Interviewer: Which surface of the target does this nanobody cover?

Designer: A largely helical face and neighboring loops of an ankyrin repeat domain-containing protein from Paenibacillus. The complexes are computed models, so every binding outcome is a prediction rather than a measurement.

Interviewer: The target sequence is: MCWGWTALHQAVDLSIDGTLQTGGSPGEEPVDILEYLLDRGADVHITDSKGSSPIDVAMSYKSEKIVQFLQEYRPVQPD

The starting nanobody is: QVQLQESGGGLVQAGGSLRLSCAASGSIEPNLRAGWYRQAPGKQRELVAHSTFSDYTNYADSVKGRFTISRDNAKNTVYLQMNSLKPEDTAVYYCNAVVLINLLTMGEYWGQGTQVTVSS

In silico complex, binder last:
């Protein structure tokens, strides 16, 4: 894992890499772990030591599904 | 902290079946992803199957159609039903779980392993 990763960074990596390890295709990545963390207040904008957000990690894997999910997520209680 | 306890391994003839269980204790958070890896003598540990807490499952190609992973989230337990076993399935099987520690950290935990031996 990279320096300064939050649980959300780790979950993005876990979901995408776990899909790739089993020979899965783009669009098969699970989002349930991401949704769980986001519902508990995980921050999609927090950055690691390289300035990368969880969205940037998904973009580096070229996971359109995860990028779109993170960009479109709406918390139940928005501020 | 989180502890994983495997059970269900043993010796079985080719074509037979076994069911492995792995119970997690020591955390109130769900196992976000749990699964099974195996390691045969002289080989690298390889993924067999994993399941997210909402039952998104993945299987290694070598076991698809023969093995089924399932979960009982109320008991924090994951199962591996192994059917149509082959001598090539002989390995130590390790339970693996990923658990949320806090929003900054997830923890990954491993069981001690259970031997599965499939004889011809």
């Amino acid at each position: 894992m990279c320096w300064g990763w939050t649980a959300l960074h780790q979950a993005v990596d876990l979901s995408i890499d776990g899909t790739l390890q089993t020979g899965g295709s783009p669009g098969e990545e699970p989002v349930d772990i991401l949704e769980y963390l986001l519902d508990r207040g995980a921050d999609v904008h927090i950055t690691d030591s390289k300035g990368s957000s969880p969205i940037d990690v998904a973009m580096s894997y070229k996971s359109e599904k995860i990028v779109q999910f993170l960009q479109e997520y709406r918390p139940v209680q928005p501020d | 902290q989180v502890q994983l306890q495997e059970s269900g391994g043993g010796l079985v003839q080719a074509g037979g079946s076994l069911r492995l269980s792995c119970a997690a204790s020591g955390s109130i958070e769900p196992n976000l992803r749990a699964g099974w890896y195996r390691q045969a003598p002289g080989k690298q540990r390889e993924l067999v199957a994993h399941s997210t807490f909402s039952d998104y499952t993945n299987y290694a190609d070598s076991v698809k159609g023969r093995f089924t992973i399932s979960r009982d989230n109320a008991k924090n337990t994951v199962y591996l039903q192994m059917n149509s076993l082959k001598p090539e399935d002989t390995a130590v099987y390790y339970c693996n779980a990923v658990v949320l520690i806090n929003l900054l950290t997830m923890g990954e935990y491993w069981g001690q392993g259970t031997q599965v031996t499939v004889s011809s």

Numbering runs sequentially along each chain, without an antibody scheme, and substitutions are always in the binder. What does T52Y+S54G do in CDR2?

Designer: Predicted binding is about the same, so the parent sequence, our best so far, stays. Thr52 and Ser54 hydrogen-bond to target Asp32. Tyr52 instead reaches the target's Leu14 backbone and lies against its Ser15 and Pro30, while Gly54 only grazes Asp32. Gains and losses may cancel.

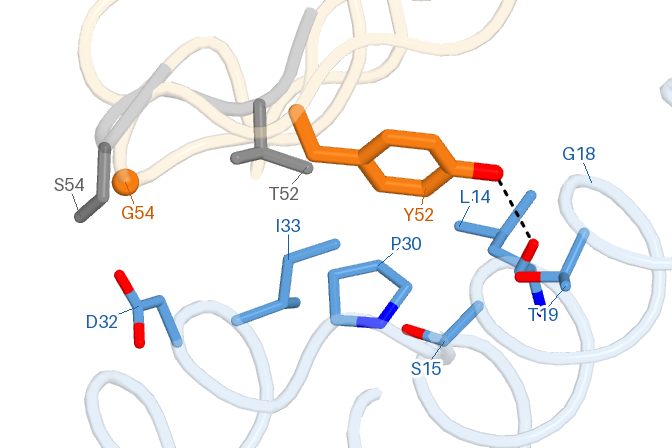
T52Y+S54G, with old side chains gray, new ones orange, and target residues including Leu14, Ser15, Pro30 and Asp32 blue. Each close-up shows one of several predicted models, with close polar atoms joined by dashes; some don't hold up in repeat predictions, and the text doesn't count them.

Interviewer: And F53N+Y56V, in the same loop?

Designer: Predicted affinity is lower. In the parent sequence, Phe53 covers target Asp32, Ile33 and Tyr36, and Tyr56 meets target Glu28 and Pro30. Removing both rings plausibly costs packing, but the variant cannot be placed reliably.

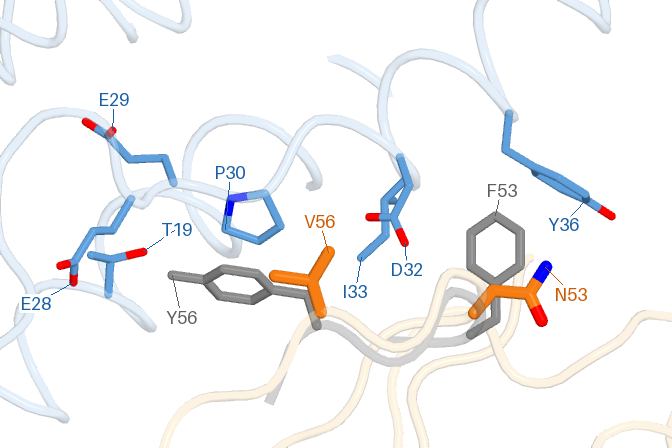
F53N+Y56V with target Glu28, Pro30, Ile33 and Tyr36.

Interviewer: What about L103M in CDR3?

Designer: The modelled interaction is essentially unchanged. Methionine keeps leucine's backbone hydrogen bond with target Ala7 and contact with Ala42, exchanging Arg40 and Gly41 for Leu37. Either flexible, nonpolar side chain seems acceptable, and leucine stays.

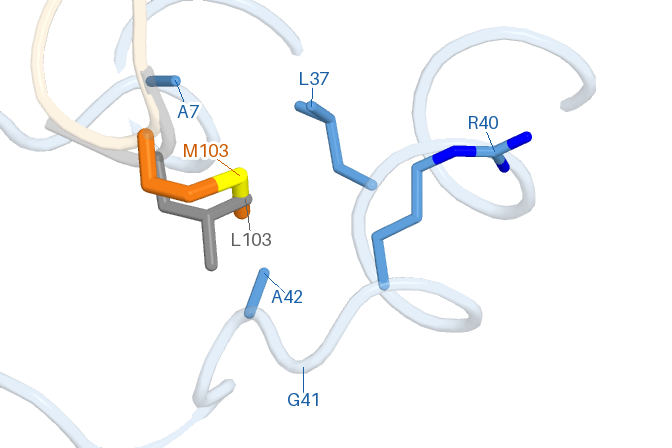
L103M with target Ala7, Leu37, Arg40 and Ala42.

Interviewer: How does S54R+Y56V+Y59L+T105M fare?

Designer: Predicted affinity holds level, and nothing carries forward. Arg54 trades serine's hydrogen bonding to target Asp32 for a salt bridge with Glu35, perhaps offsetting Val56's loss of target Glu28. Binder positions 59 and 105 make little contact before or after.

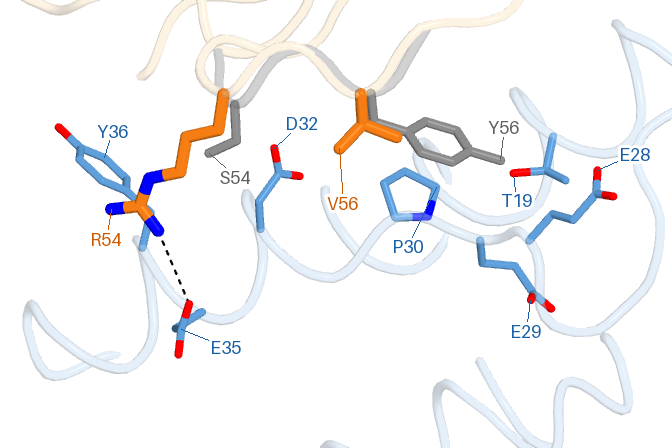
S54R+Y56V with target Glu28, Pro30, Asp32 and Glu35.

Interviewer: What happens with L104F in CDR3?

Designer: Predicted binding is stronger, and Phe104 joins the parent sequence. Like leucine, it rests on target Thr6, while its backbone hydrogen bond shifts from target Ala7 to Gln10. The broader ring may cover this edge of the site better.

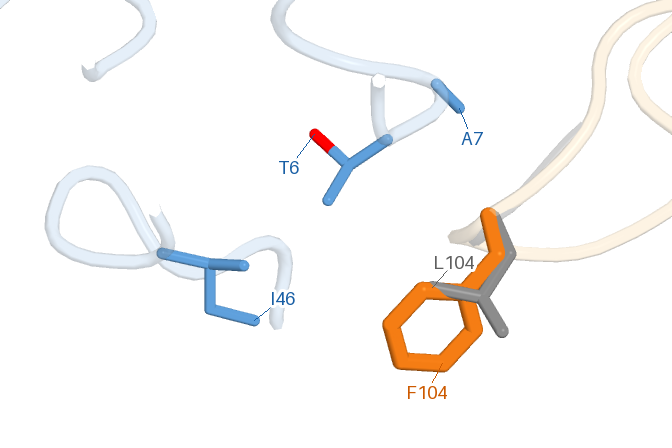
L104F with target Thr6, Ala7 and Ile46.

Interviewer: And F53I+V98I, spanning CDR2 and CDR3?

Designer: The calculation favors the pair, and both are kept. Ile53 retains phenylalanine's contacts with target Asp32, Ile33 and Tyr36, and Ile98 retains valine's with target Leu14, though binder Thr52 and Ser54 lose some contact with Asp32. A better nonpolar fit is possible, but the contacts don't explain the gain.

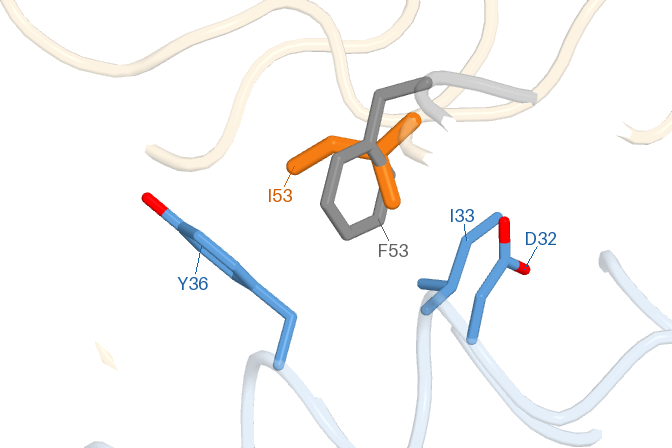
F53I with target Asp32, Ile33 and Tyr36.

Interviewer: What comes of T52Y+S54G+Y59S+T105L?

Designer: Predicted affinity is higher, and all four enter the parent sequence. Tyr52 again leaves target Asp32 for Leu14, Ser15 and Pro30, and Gly54 gives up serine's hold on Asp32. Ser59 and Leu105 remain peripheral, while framework Lys64 gains a hydrogen bond to the target's Thr22 backbone. Since T52Y+S54G is neutral in the first round, the added substitutions or the changed background probably matter.

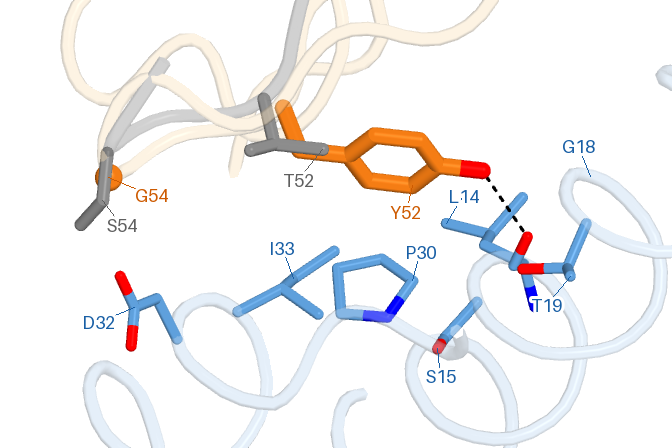
T52Y+S54G with target Leu14, Ser15, Pro30 and Asp32.

Interviewer: How about Y56W+I98E?

Designer: The modelled interaction gets much weaker. Trp56 preserves tyrosine's contacts with target Glu28 and Pro30, and Glu98 still meets target Leu14, but the Lys64 bond disappears. Placing a carboxylate against leucine is probably costly, although tryptophan's bulk could contribute too.

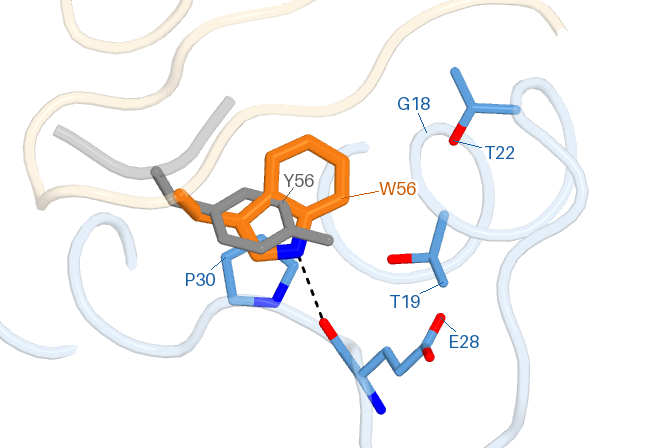
Y56W with target Thr22, Glu28 and Pro30.

Interviewer: And R33F+N58H, in CDR1 and CDR2?

Designer: Predicted binding is far weaker. Phe33 loses arginine's faint contact with target Leu14, while His58 keeps asparagine's hydrogen bond to target Thr22. Elsewhere, binder Leu47, Lys64 and Met106 lose contacts with target Gln21, Thr22 and Leu14, respectively, suggesting a wider disturbance.

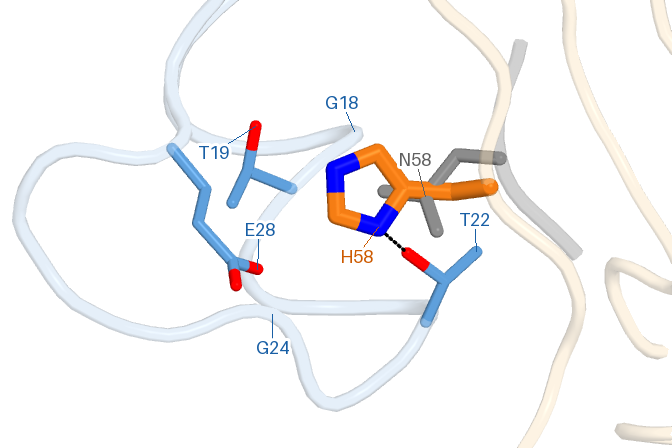
N58H with target Gly18, Thr19 and Thr22.

Interviewer: What does N58Y+L103W give?

Designer: It is strongly disfavored by the calculation. Beforehand, Asn58 bonds to target Thr22 and Leu103 nestles against the target's Gly41 and Ala42 loop. Large rings may crowd either spot, but there is no dependable model of the new contacts.

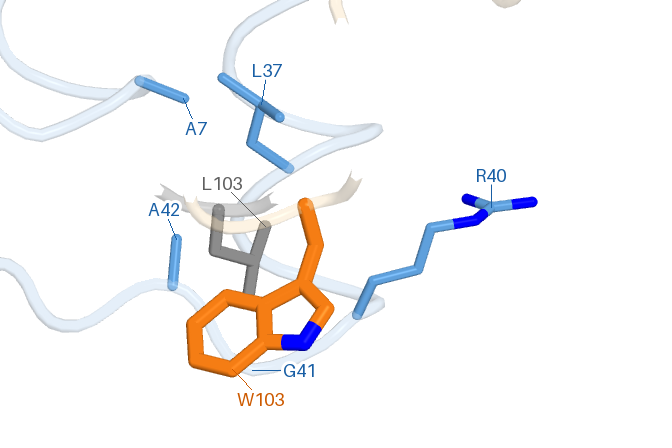
L103W with target Ala7, Gly41 and Ala42.

Interviewer: And Y56F alone, in CDR2?

Designer: Predicted affinity hardly moves, and tyrosine stays. Phenylalanine loses the hydrogen bond to the target's Glu28 backbone but still covers its Pro30, suggesting that the hydroxyl is dispensable.

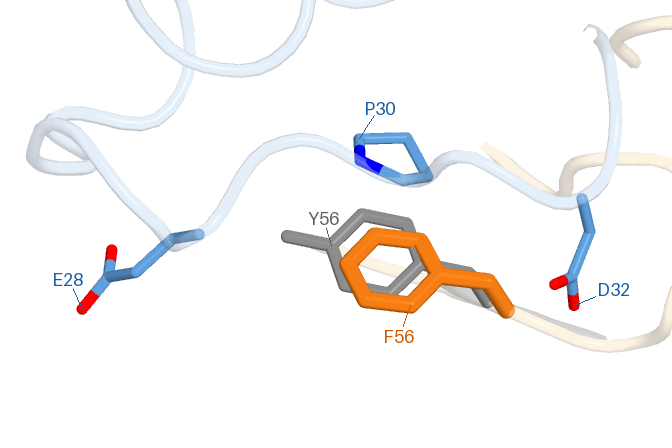
Y56F with target Glu28, Pro30 and Asp32.

Interviewer: What about L32S in CDR1?

Designer: Predicted affinity is much lower. Leu32 sits against target Ile33 and Tyr36, a hydrophobic helical patch that small, polar serine would cover poorly. The variant's placement is uncertain, but this lone substitution points to leucine as an anchor.

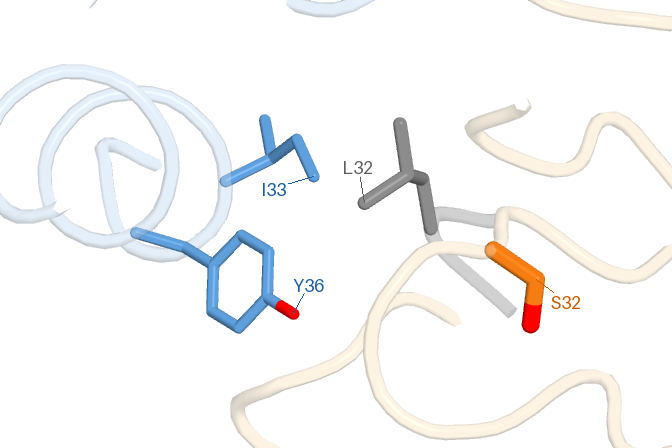
L32S with target Ile33 and Tyr36.

Interviewer: How does Y52G+G54A+N58K+L103M turn out?

Designer: The modelled interaction gets weaker. Gly52 loses tyrosine's contacts with target Leu14, Ser15 and Pro30, and Lys58 touches target Thr22 without asparagine's hydrogen bond. Ala54 remains marginal, and Met103 again reaches target Leu37. The losses at 52 and 58 may outweigh a new salt bridge between binder Arg33 and target Asp32.

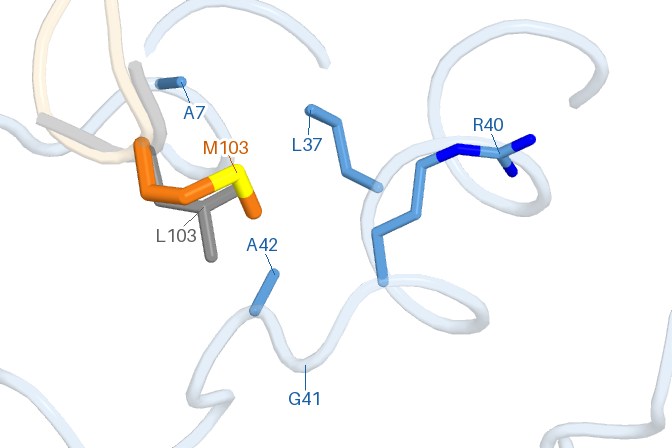
L103M with target Ala7, Leu37, Gly41 and Ala42.

Interviewer: And P30A, in the binder's CDR1?

Designer: Predicted binding is weaker. Alanine still touches target Tyr36, but Tyr52 loses target Ser15 and Tyr56 loses its bond to target Glu28. Proline's rigid backbone may help seat the binder as a whole.

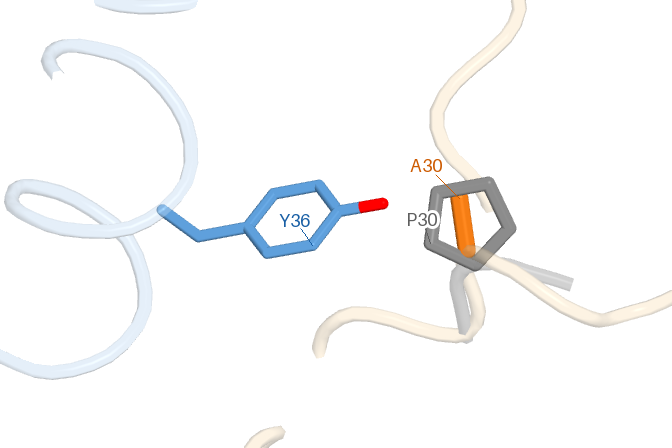
P30A with target Tyr36.

Interviewer: What does S59Y+V99Y do?

Designer: The calculation disfavors it. In CDR2, position 59 only brushes target Thr22 either way, and in CDR3, position 99 has no lasting target contact. The binder even regains contacts with target Tyr36 and Asp32, so the interface offers no clear explanation.

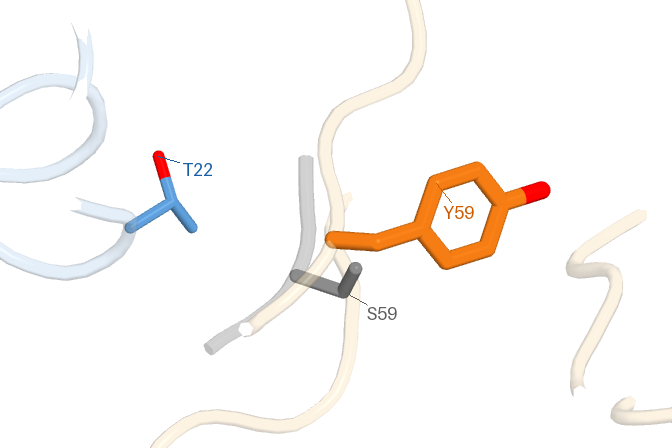
S59Y with target Thr22.

Interviewer: How about Y52N+I53T+G54R+Y56F, all in CDR2?

Designer: Predicted affinity falls sharply, and no trustworthy arrangement emerges. Y56F alone is neutral, so suspicion falls on the others. Smaller polar residues may forfeit Tyr52's packing on target Ser15 and Pro30, and Ile53's on target Ile33 and Tyr36. Arg54's role is unresolved.

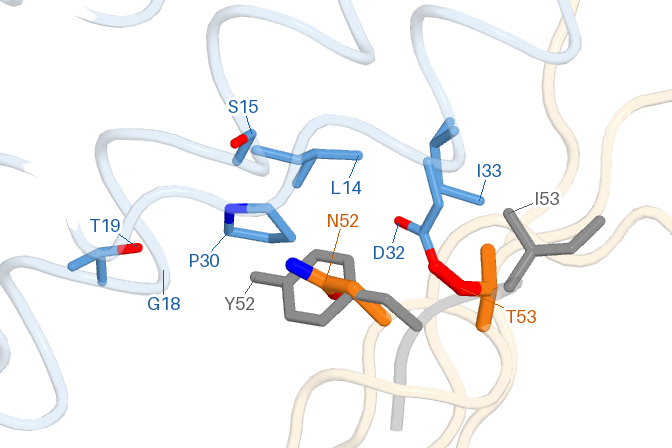
Y52N+I53T with target Leu14, Ser15, Pro30 and Ile33.

Interviewer: And R33V+I98V+L103F+L105F?

Designer: The modelled interaction gets far weaker. Phe103 meets target Arg40, abandoning leucine's backbone bond to Ala7 and contacts with Gly41 and Ala42. Neighboring Phe104 picks up the Ala7 bond but loses target Thr6 and Ile46. Val98 still meets target Leu14, and positions 33 and 105 stay marginal. CDR3 may be displaced, though no single cause is isolated.

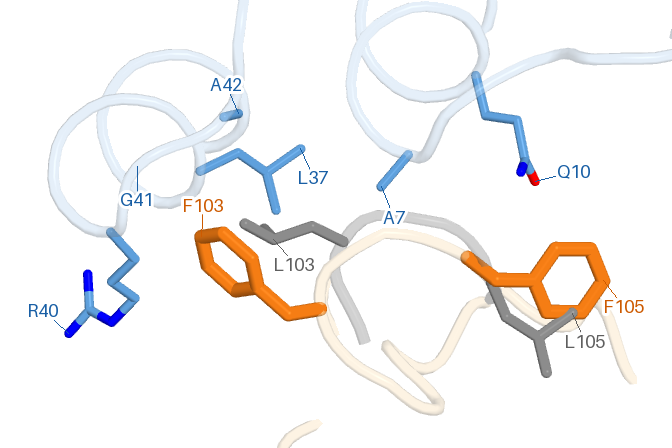
L103F+L105F with target Ala7, Arg40, Gly41 and Ala42.

Interviewer: What happens with A34M+Y56H+N102D+F104Y?

Designer: Predicted binding weakens. His56 keeps target Pro30 but loses the Glu28 bond, and Tyr104 keeps target Thr6 but loses Ile46. Binder positions 34 and 102 make little or no contact either way, while Tyr52 and Ile98 both let go of target Leu14. The more polar rings may fit less well, but their effects can't be separated from the rest.

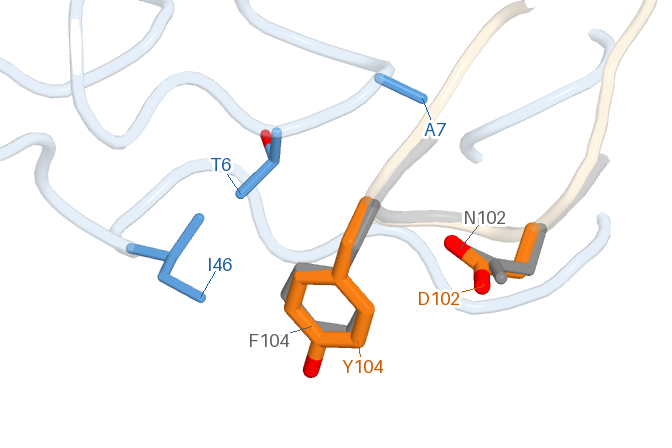
N102D+F104Y with target Thr6, Ala7 and Ile46.

Interviewer: Which design comes out best overall?

Designer: The parent sequence from the seventh round, carrying T52Y+F53I+S54G+Y59S+V98I+L104F+T105L. Its predicted binding is far stronger than the starting design's, with moderate confidence in the modelled interface.

Its sequence is: QVQLQESGGGLVQAGGSLRLSCAASGSIEPNLRAGWYRQAPGKQRELVAHSYIGDYTNSADSVKGRFTISRDNAKNTVYLQMNSLKPEDTAVYYCNAIVLINLFLMGEYWGQGTQVTVSS

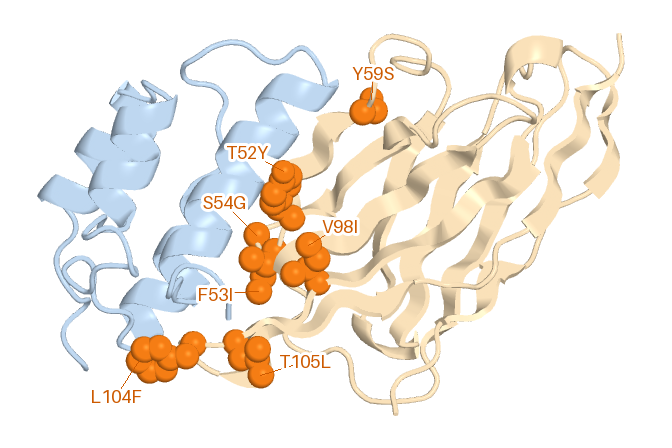
The whole final complex, with the target pale blue, the binder pale orange, and side chains that differ from the start as orange spheres.

Interviewer: So what does this target want from a binder?

Designer: The predictions favor nonpolar side chains of moderate size over its helices: Leu32 and Ile53 on target Ile33 and Tyr36, binder Pro30 on that same tyrosine, Leu100 on target Leu37, and Ile98 and Met106 on target Leu14. At its loops, they favor leucine or methionine at 103, with a backbone bond to target Ala7, and Phe104 across target Thr6 and Ile46.

In CDR2, the favored design has Tyr52 bonding to the target's Leu14 backbone and a ring at 56 over target Pro30, where tyrosine and phenylalanine serve alike. Compact, polar Asn58 holds target Thr22, alongside framework Leu47 and Lys64.

The clearest things to avoid are serine at binder position 32 and alanine at 30. With less certainty, because the substitutions come in groups, the predictions also disfavor a negative charge at 98, small polar residues at 53, larger replacements for Asn58, and aromatic rings at 103.